# Designing a minibinder for a response regulator receiver domain

Our target is a response regulator receiver domain-containing protein from Alphaproteobacteria.

Here is its sequence: MTRSAVLVVEDDFLIRMQAADMVEAAGFHSIEAGNADDAIAILETRDDIRVIFTDIQMPGSIDGLRLVHVVRHRWPPIAIIATSATDVTLHDLPAGGHFIAKPYSLADVGMHLRQVTADQ

And here is the starting minibinder: PSVAAVLGAMPPADRARFDRLYARRKEAQQRRAERGSTPAVEAEIARYDAQLFVLYGKYKRRLLNQ

Backbone model:
Amino acid sequence: MTRSAVLVVEDDFLIRMQAADMVEAAGFHSIEAGNADDAIAILETRDDIRVIFTDIQMPGSIDGLRLVHVVRHRWPPIAIIATSATDVTLHDLPAGGHFIAKPYSLADVGMHLRQVTADQ
Amino acid sequence: PSVAAVLGAMPPADRARFDRLYARRKEAQQRRAERGSTPAVEAEIARYDAQLFVLYGKYKRRLLNQ
């Protein structure tokens, strides 16, 4: 049966693969996007995405914070886990958004994924 | 398998090709950041991603099938 899908959004190829690996290791199906536009296109074509796991400081594109607000507006049931290399104030996230500081561990990713999917 | 395990599974020629594609993608990302997004630079990055994904996936699948 299909596992809950997590959309991983990260501009860097290797960081994206690492995050996807951690999502899979936590027992979820990983779907990857390299930028916000691709992430939105994926969301428009799938109905099994339960979580978006996104870097909010993606350079040179729509920033991940803007993406997070678009997702909250257009797909309110989808849980949001945001990551950043810098300390970002949590009030910048939509209500109920989760934050994981980089660098993150498999344990961190797994804990947050289980928590956000348990609330669904 | 971990990213490190997948990269370590690549023969030298494939690893060298991976490293070149990854470096070229980083350069294109930097140009995008400096000069803005255009259809051309987005297509360039997408082509590198596709090639990286094929090469990375080949060795990831081999490790999963062991």

All the structures and binding outcomes we will discuss come from computation, not measurement.

## 1. Q29F

We begin with Q29F, in the binder's second helix, and we would expect it to bind far more weakly than the starting design. Q29 hydrogen-bonds to target D11, whereas the phenylalanine rests against target Q18. Binder R25 also loses its salt bridge to D11, and binder Y22 stops packing against target D12 and F13. Disrupting this polar network probably explains the cost. The start remains our working design.

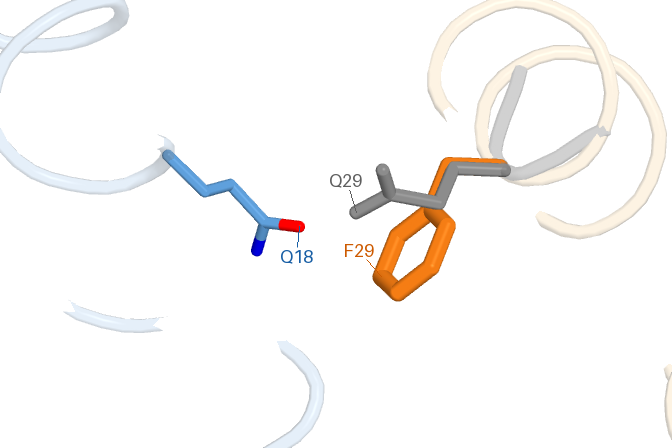
Q29F near target Q18, with the old binder laid onto the new pose; in the close-ups, old side chains are gray, new ones orange and target residues blue. The close-ups each come from a single predicted structure, whose polar contacts are dashed; some don't hold up in repeat predictions, and the text doesn't count them.

## 2. L64E

For L64E, the affinity prediction is a decline from the working design. This position, late in the third helix, makes no steady contact with the target as either leucine or glutamate, so the contacts don't explain the result. We keep the leucine.

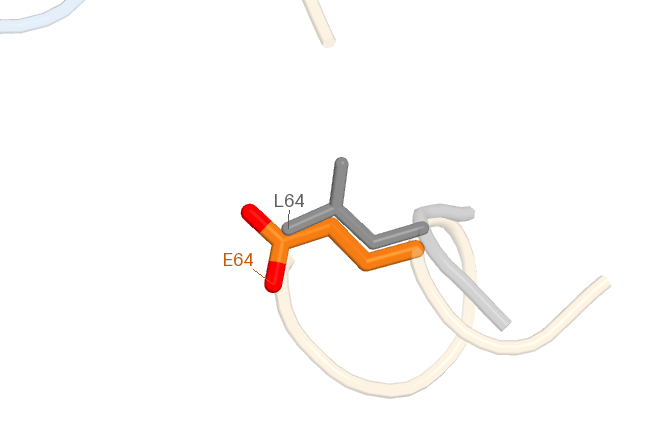
L64E, with no target residue close enough to draw.

## 3. V3A and A33V

Now take V3A with A33V. The predicted consequence for complex formation is a large loss. In the first helix, V3 lies against target M17 and Q18, while alanine reaches only Q18. In the second, V33 brushes target P59, where A33 had no steady partner. We can't divide the blame between these mutations, and we keep neither.

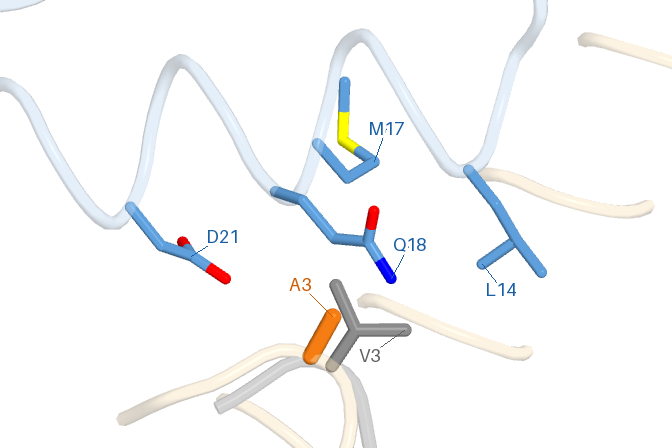
V3A beside target L14, M17, Q18 and D21.

## 4. P1S and A4P

With P1S and A4P, we would expect tighter binding than the working design offers. P1 only grazes target D21, and neither S1 nor position 4, before or after, holds a steady contact. Elsewhere, binder F53 begins packing against target F13. Moving the proline may reshape the start of the first helix, but neither mutation can claim the credit alone. This candidate becomes the working design.

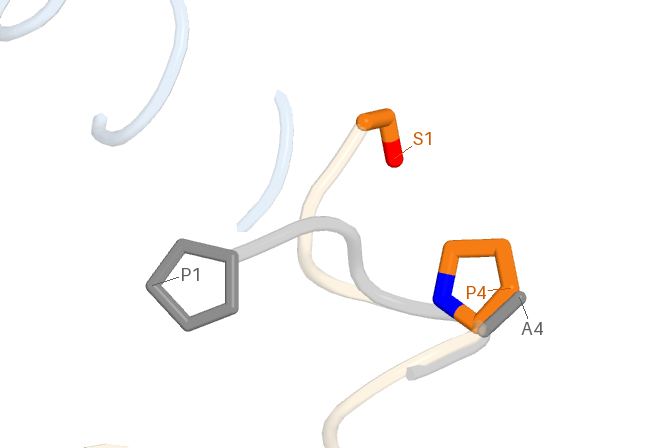
P1S and A4P, with the old binder laid onto the new pose and no target residue near enough to show.

## 5. Q29F

On this new background comes Q29F, and predicted affinity falls steeply. The phenylalanine now packs against target D11, replacing the glutamine's hydrogen bond. Once again binder R25 loses its salt bridge to D11, and binder F53 also leaves target F13. Perhaps the ring and the arginine compete for room around the same aspartate. Q29 stays.

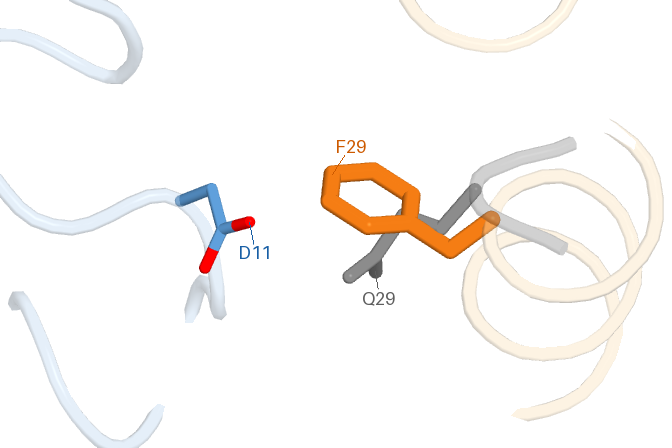
Q29F next to target D11.

## 6. S1P and Q29F

Pair S1P with Q29F, and the modelled result is a large loss in binding. Beforehand, S1 has no steady partner and Q29 hydrogen-bonds to target D11. Afterwards, the complex can't be placed reliably enough to read its contacts. Q29F alone is already costly on this background, so we learn little about the proline. Both are dropped.

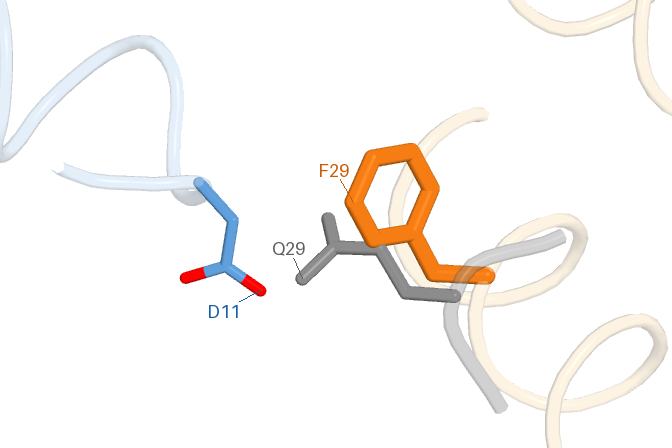
Q29F in the double mutant, with target D11.

## 7. E42N

We would expect E42N to bind about as tightly as the working design. Neither glutamate nor asparagine at this third-helix position keeps a contact with the target, which suggests that the charge matters little to the interface. We stay with E42.

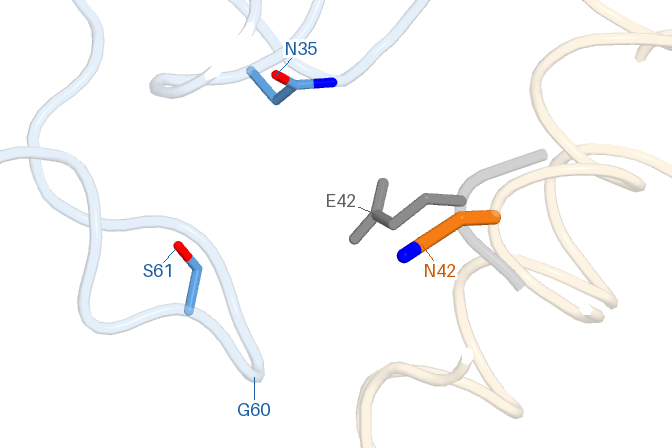
E42N with target N35, G60 and S61.

## 8. F18Y

Next is F18Y, where the affinity forecast is a sharp decline. From the second helix, binder F18 packs against target F13 and L14, two neighboring hydrophobic residues on a helix. Tyrosine keeps only F13, and binder F53 loses its own contact there. The added hydroxyl probably fits poorly in this snug, nonpolar spot, so we retain F18.

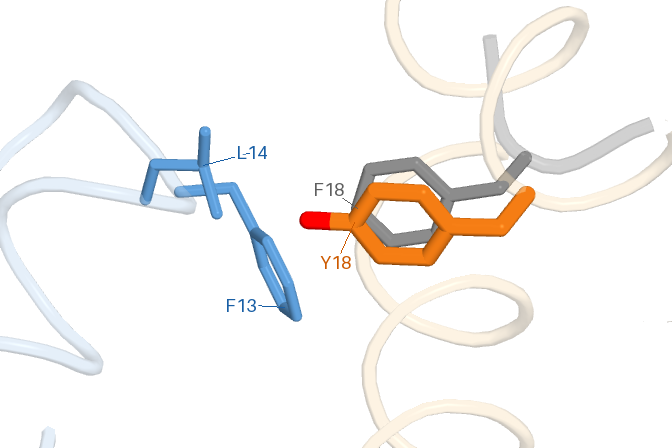
F18Y alongside target F13 and L14.

## 9. F18W

What about F18W? The predicted effect on complex formation is another large loss. Tryptophan still touches target F13 and L14, but binder Y22 no longer packs against F13. Together with the tyrosine result, this suggests a space sized for phenylalanine, where anything larger disturbs the neighbors. Again, F18 stays.

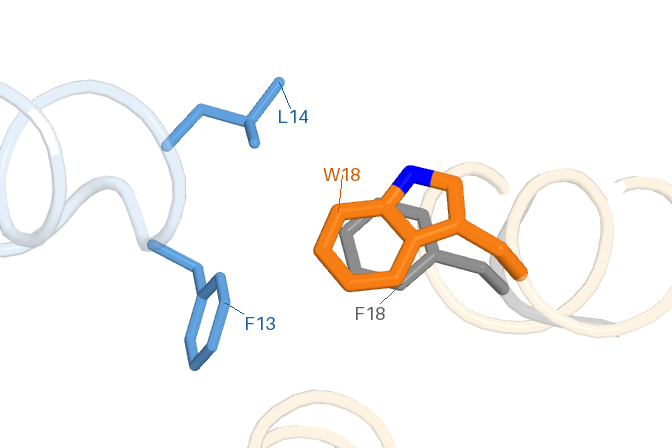
F18W alongside target F13 and L14.

## 10. V3P

The V3P candidate should, by prediction, bind about as well as the working design. Proline keeps valine's contact with target Q18 but gives up M17, and binder F53 comes off target F13. Notice that alanine also lost M17, so that contact alone is unlikely to explain the earlier double mutant's result. We carry V3 forward.

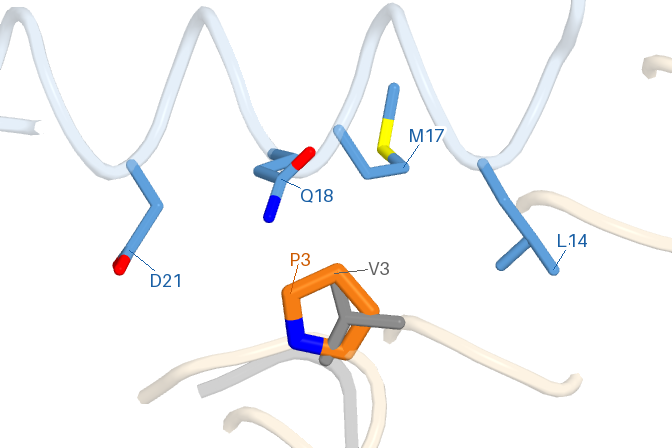
V3P beside target L14, M17, Q18 and D21.

## 11. Y56F

For Y56F, predicted affinity goes down. Both rings pack from the third helix against target F13 and M17, yet with the hydroxyl gone, binder Y22 and F53 both lose touch with F13. The hydroxyl may help position the surrounding aromatic cluster, although we see no hydrogen bond from it to the target. We keep Y56.

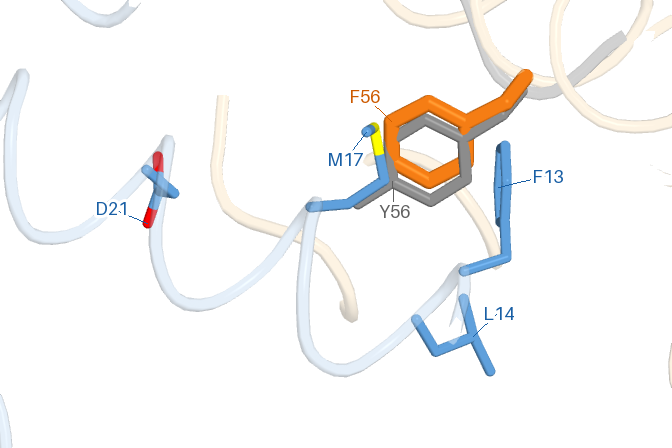
Y56F with target F13, L14, M17 and D21.

## 12. L52R

Turning to L52R, we get a large computed loss in binding. L52, in the third helix, packs against target F13, and with arginine no dependable arrangement of the complex emerges. A long, charged side chain is plausibly a poor substitute in this hydrophobic cluster. The leucine stays.

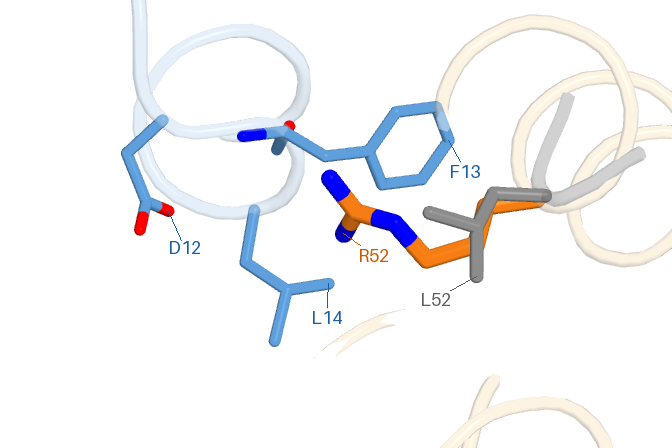
L52R laid onto the earlier design's pose, with target D12, F13 and L14.

## 13. R25L

We would expect R25L to bind more tightly than the working design. R25, in the second helix, forms a salt bridge with target D11 and a hydrogen bond to its backbone, but it also sits near the like charge of target R16. Leucine gives all this up and just grazes target F13.

Meanwhile, binder Q29 shifts its hydrogen bond to the backbone of D11, and binder S2 gains a backbone hydrogen bond with target D21. Relief of charge repulsion may outweigh the lost salt bridge. This is our new working design.

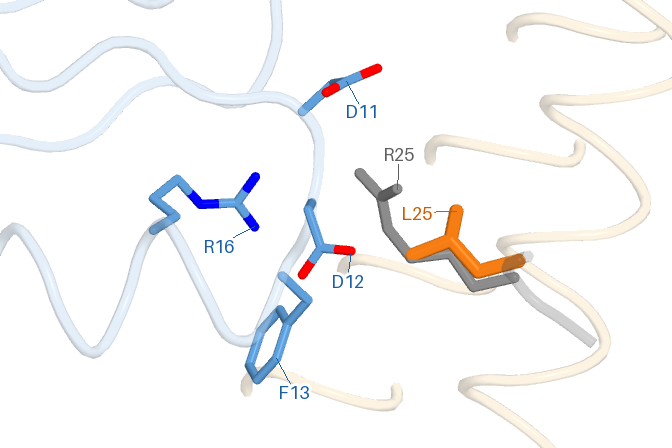
R25L among target D11, D12, F13 and R16.

## 14. L52G

With L52G, the affinity prediction is a decline. Glycine hardly reaches target F13, where leucine packed against it. Binder S2 also loses its hydrogen bonds to target D21, and binder R32 moves off target G60. Glycine removes hydrophobic surface and tends to loosen helices, so both substitutions here point toward a substantial nonpolar side chain. We keep L52.

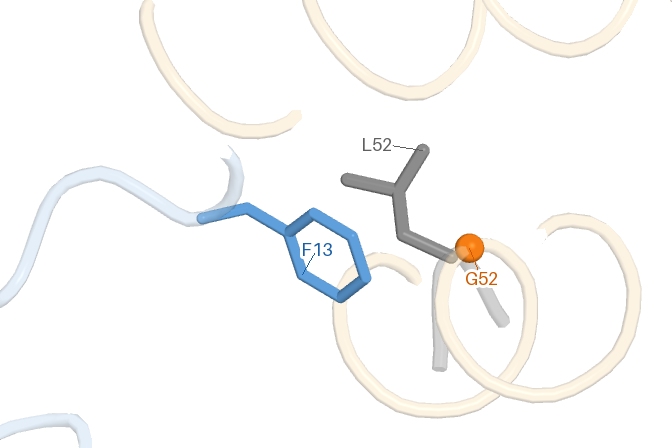
L52G facing target F13.

## 15. Y22H and S37A

Combine Y22H with S37A, and we see essentially no difference in predicted binding. Y22, in the second helix, hydrogen-bonds to target D12 and packs against D12, F13 and L14, while histidine keeps only L14. In a binder loop, S37A removes a contact with target S61. Binder R32 and F53 also lose their packing on target G60 and F13, respectively. The contacts don't explain why so much can go at so little cost. The working design is unchanged.

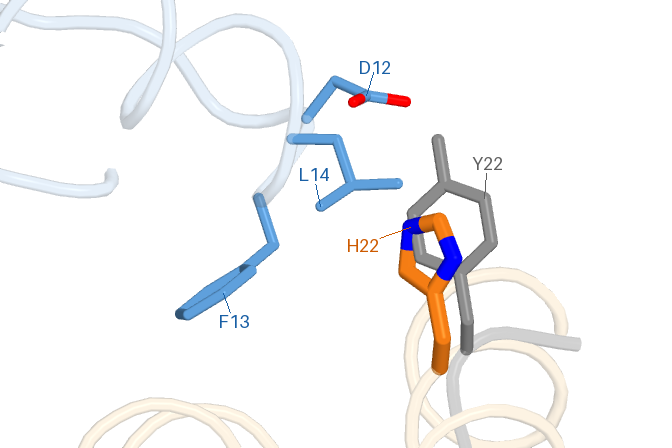
Y22H with target D12, F13 and L14.

## 16. Q29F

Now we put Q29F on the design carrying L25, and we would expect tighter binding. The glutamine's hydrogen bond to the backbone of target D11 gives way to ring packing against D11 and D12. Binder V3 takes over from S2 in hydrogen-bonding to target D21, while binder Y22 comes off target F13.

Compare candidate 5, where the background differs only in having R25. There, the ring's arrival breaks the arginine's salt bridge, perhaps stranding a charge near target R16. With leucine, there is no such bridge to break. We keep F29.

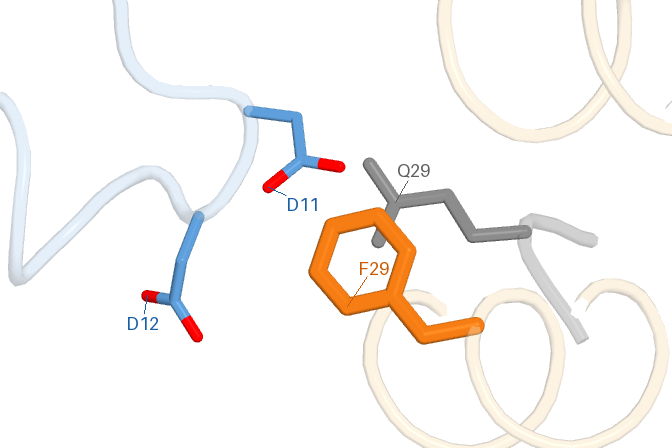
Q29F against target D11 and D12.

## What this target wants

The best design carries P1S, A4P, R25L and Q29F. It has a confidently modelled interface and is predicted to bind far better than the start.

Here is its sequence: SSVPAVLGAMPPADRARFDRLYARLKEAFQRRAERGSTPAVEAEIARYDAQLFVLYGKYKRRLLNQ

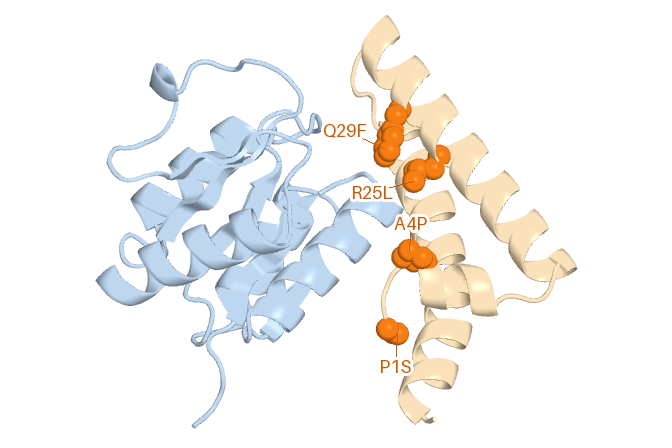
The whole final complex, with the target pale blue, the binder pale orange and side chains that differ from the start as orange spheres.

So what do the predictions favor? First, a closely fitted hydrophobic cluster around target F13, L14 and M17, built from binder F18, L52, F53 and Y56. They prefer phenylalanine at 18, leucine at 52 and tyrosine at 56. Binder V3 extends this surface to target M17 and Q18 and makes a backbone hydrogen bond with D21, though proline is tolerated there.

Second, they favor complementary charges around that cluster. Binder K26 pairs with target D12, R32 with D11, D49 with R16, and K60 with D21, although no candidate tests these positions directly. Binder Y22 adds a hydrogen bond to D12, which appears dispensable, at least alongside S37A.

Third, they favor leucine at binder position 25 with phenylalanine at 29, the ring lying over the target's D11 and D12 loop. The serine at 1 and proline at 4 are supported only as a pair.

The predictions argue against larger rings at binder position 18, arginine or glycine at 52, removing the hydroxyl at 56, and glutamate at 64. Above all, they argue against combining F29 with R25: the same phenylalanine is predicted to hurt or help, depending on its neighbor one helical turn away.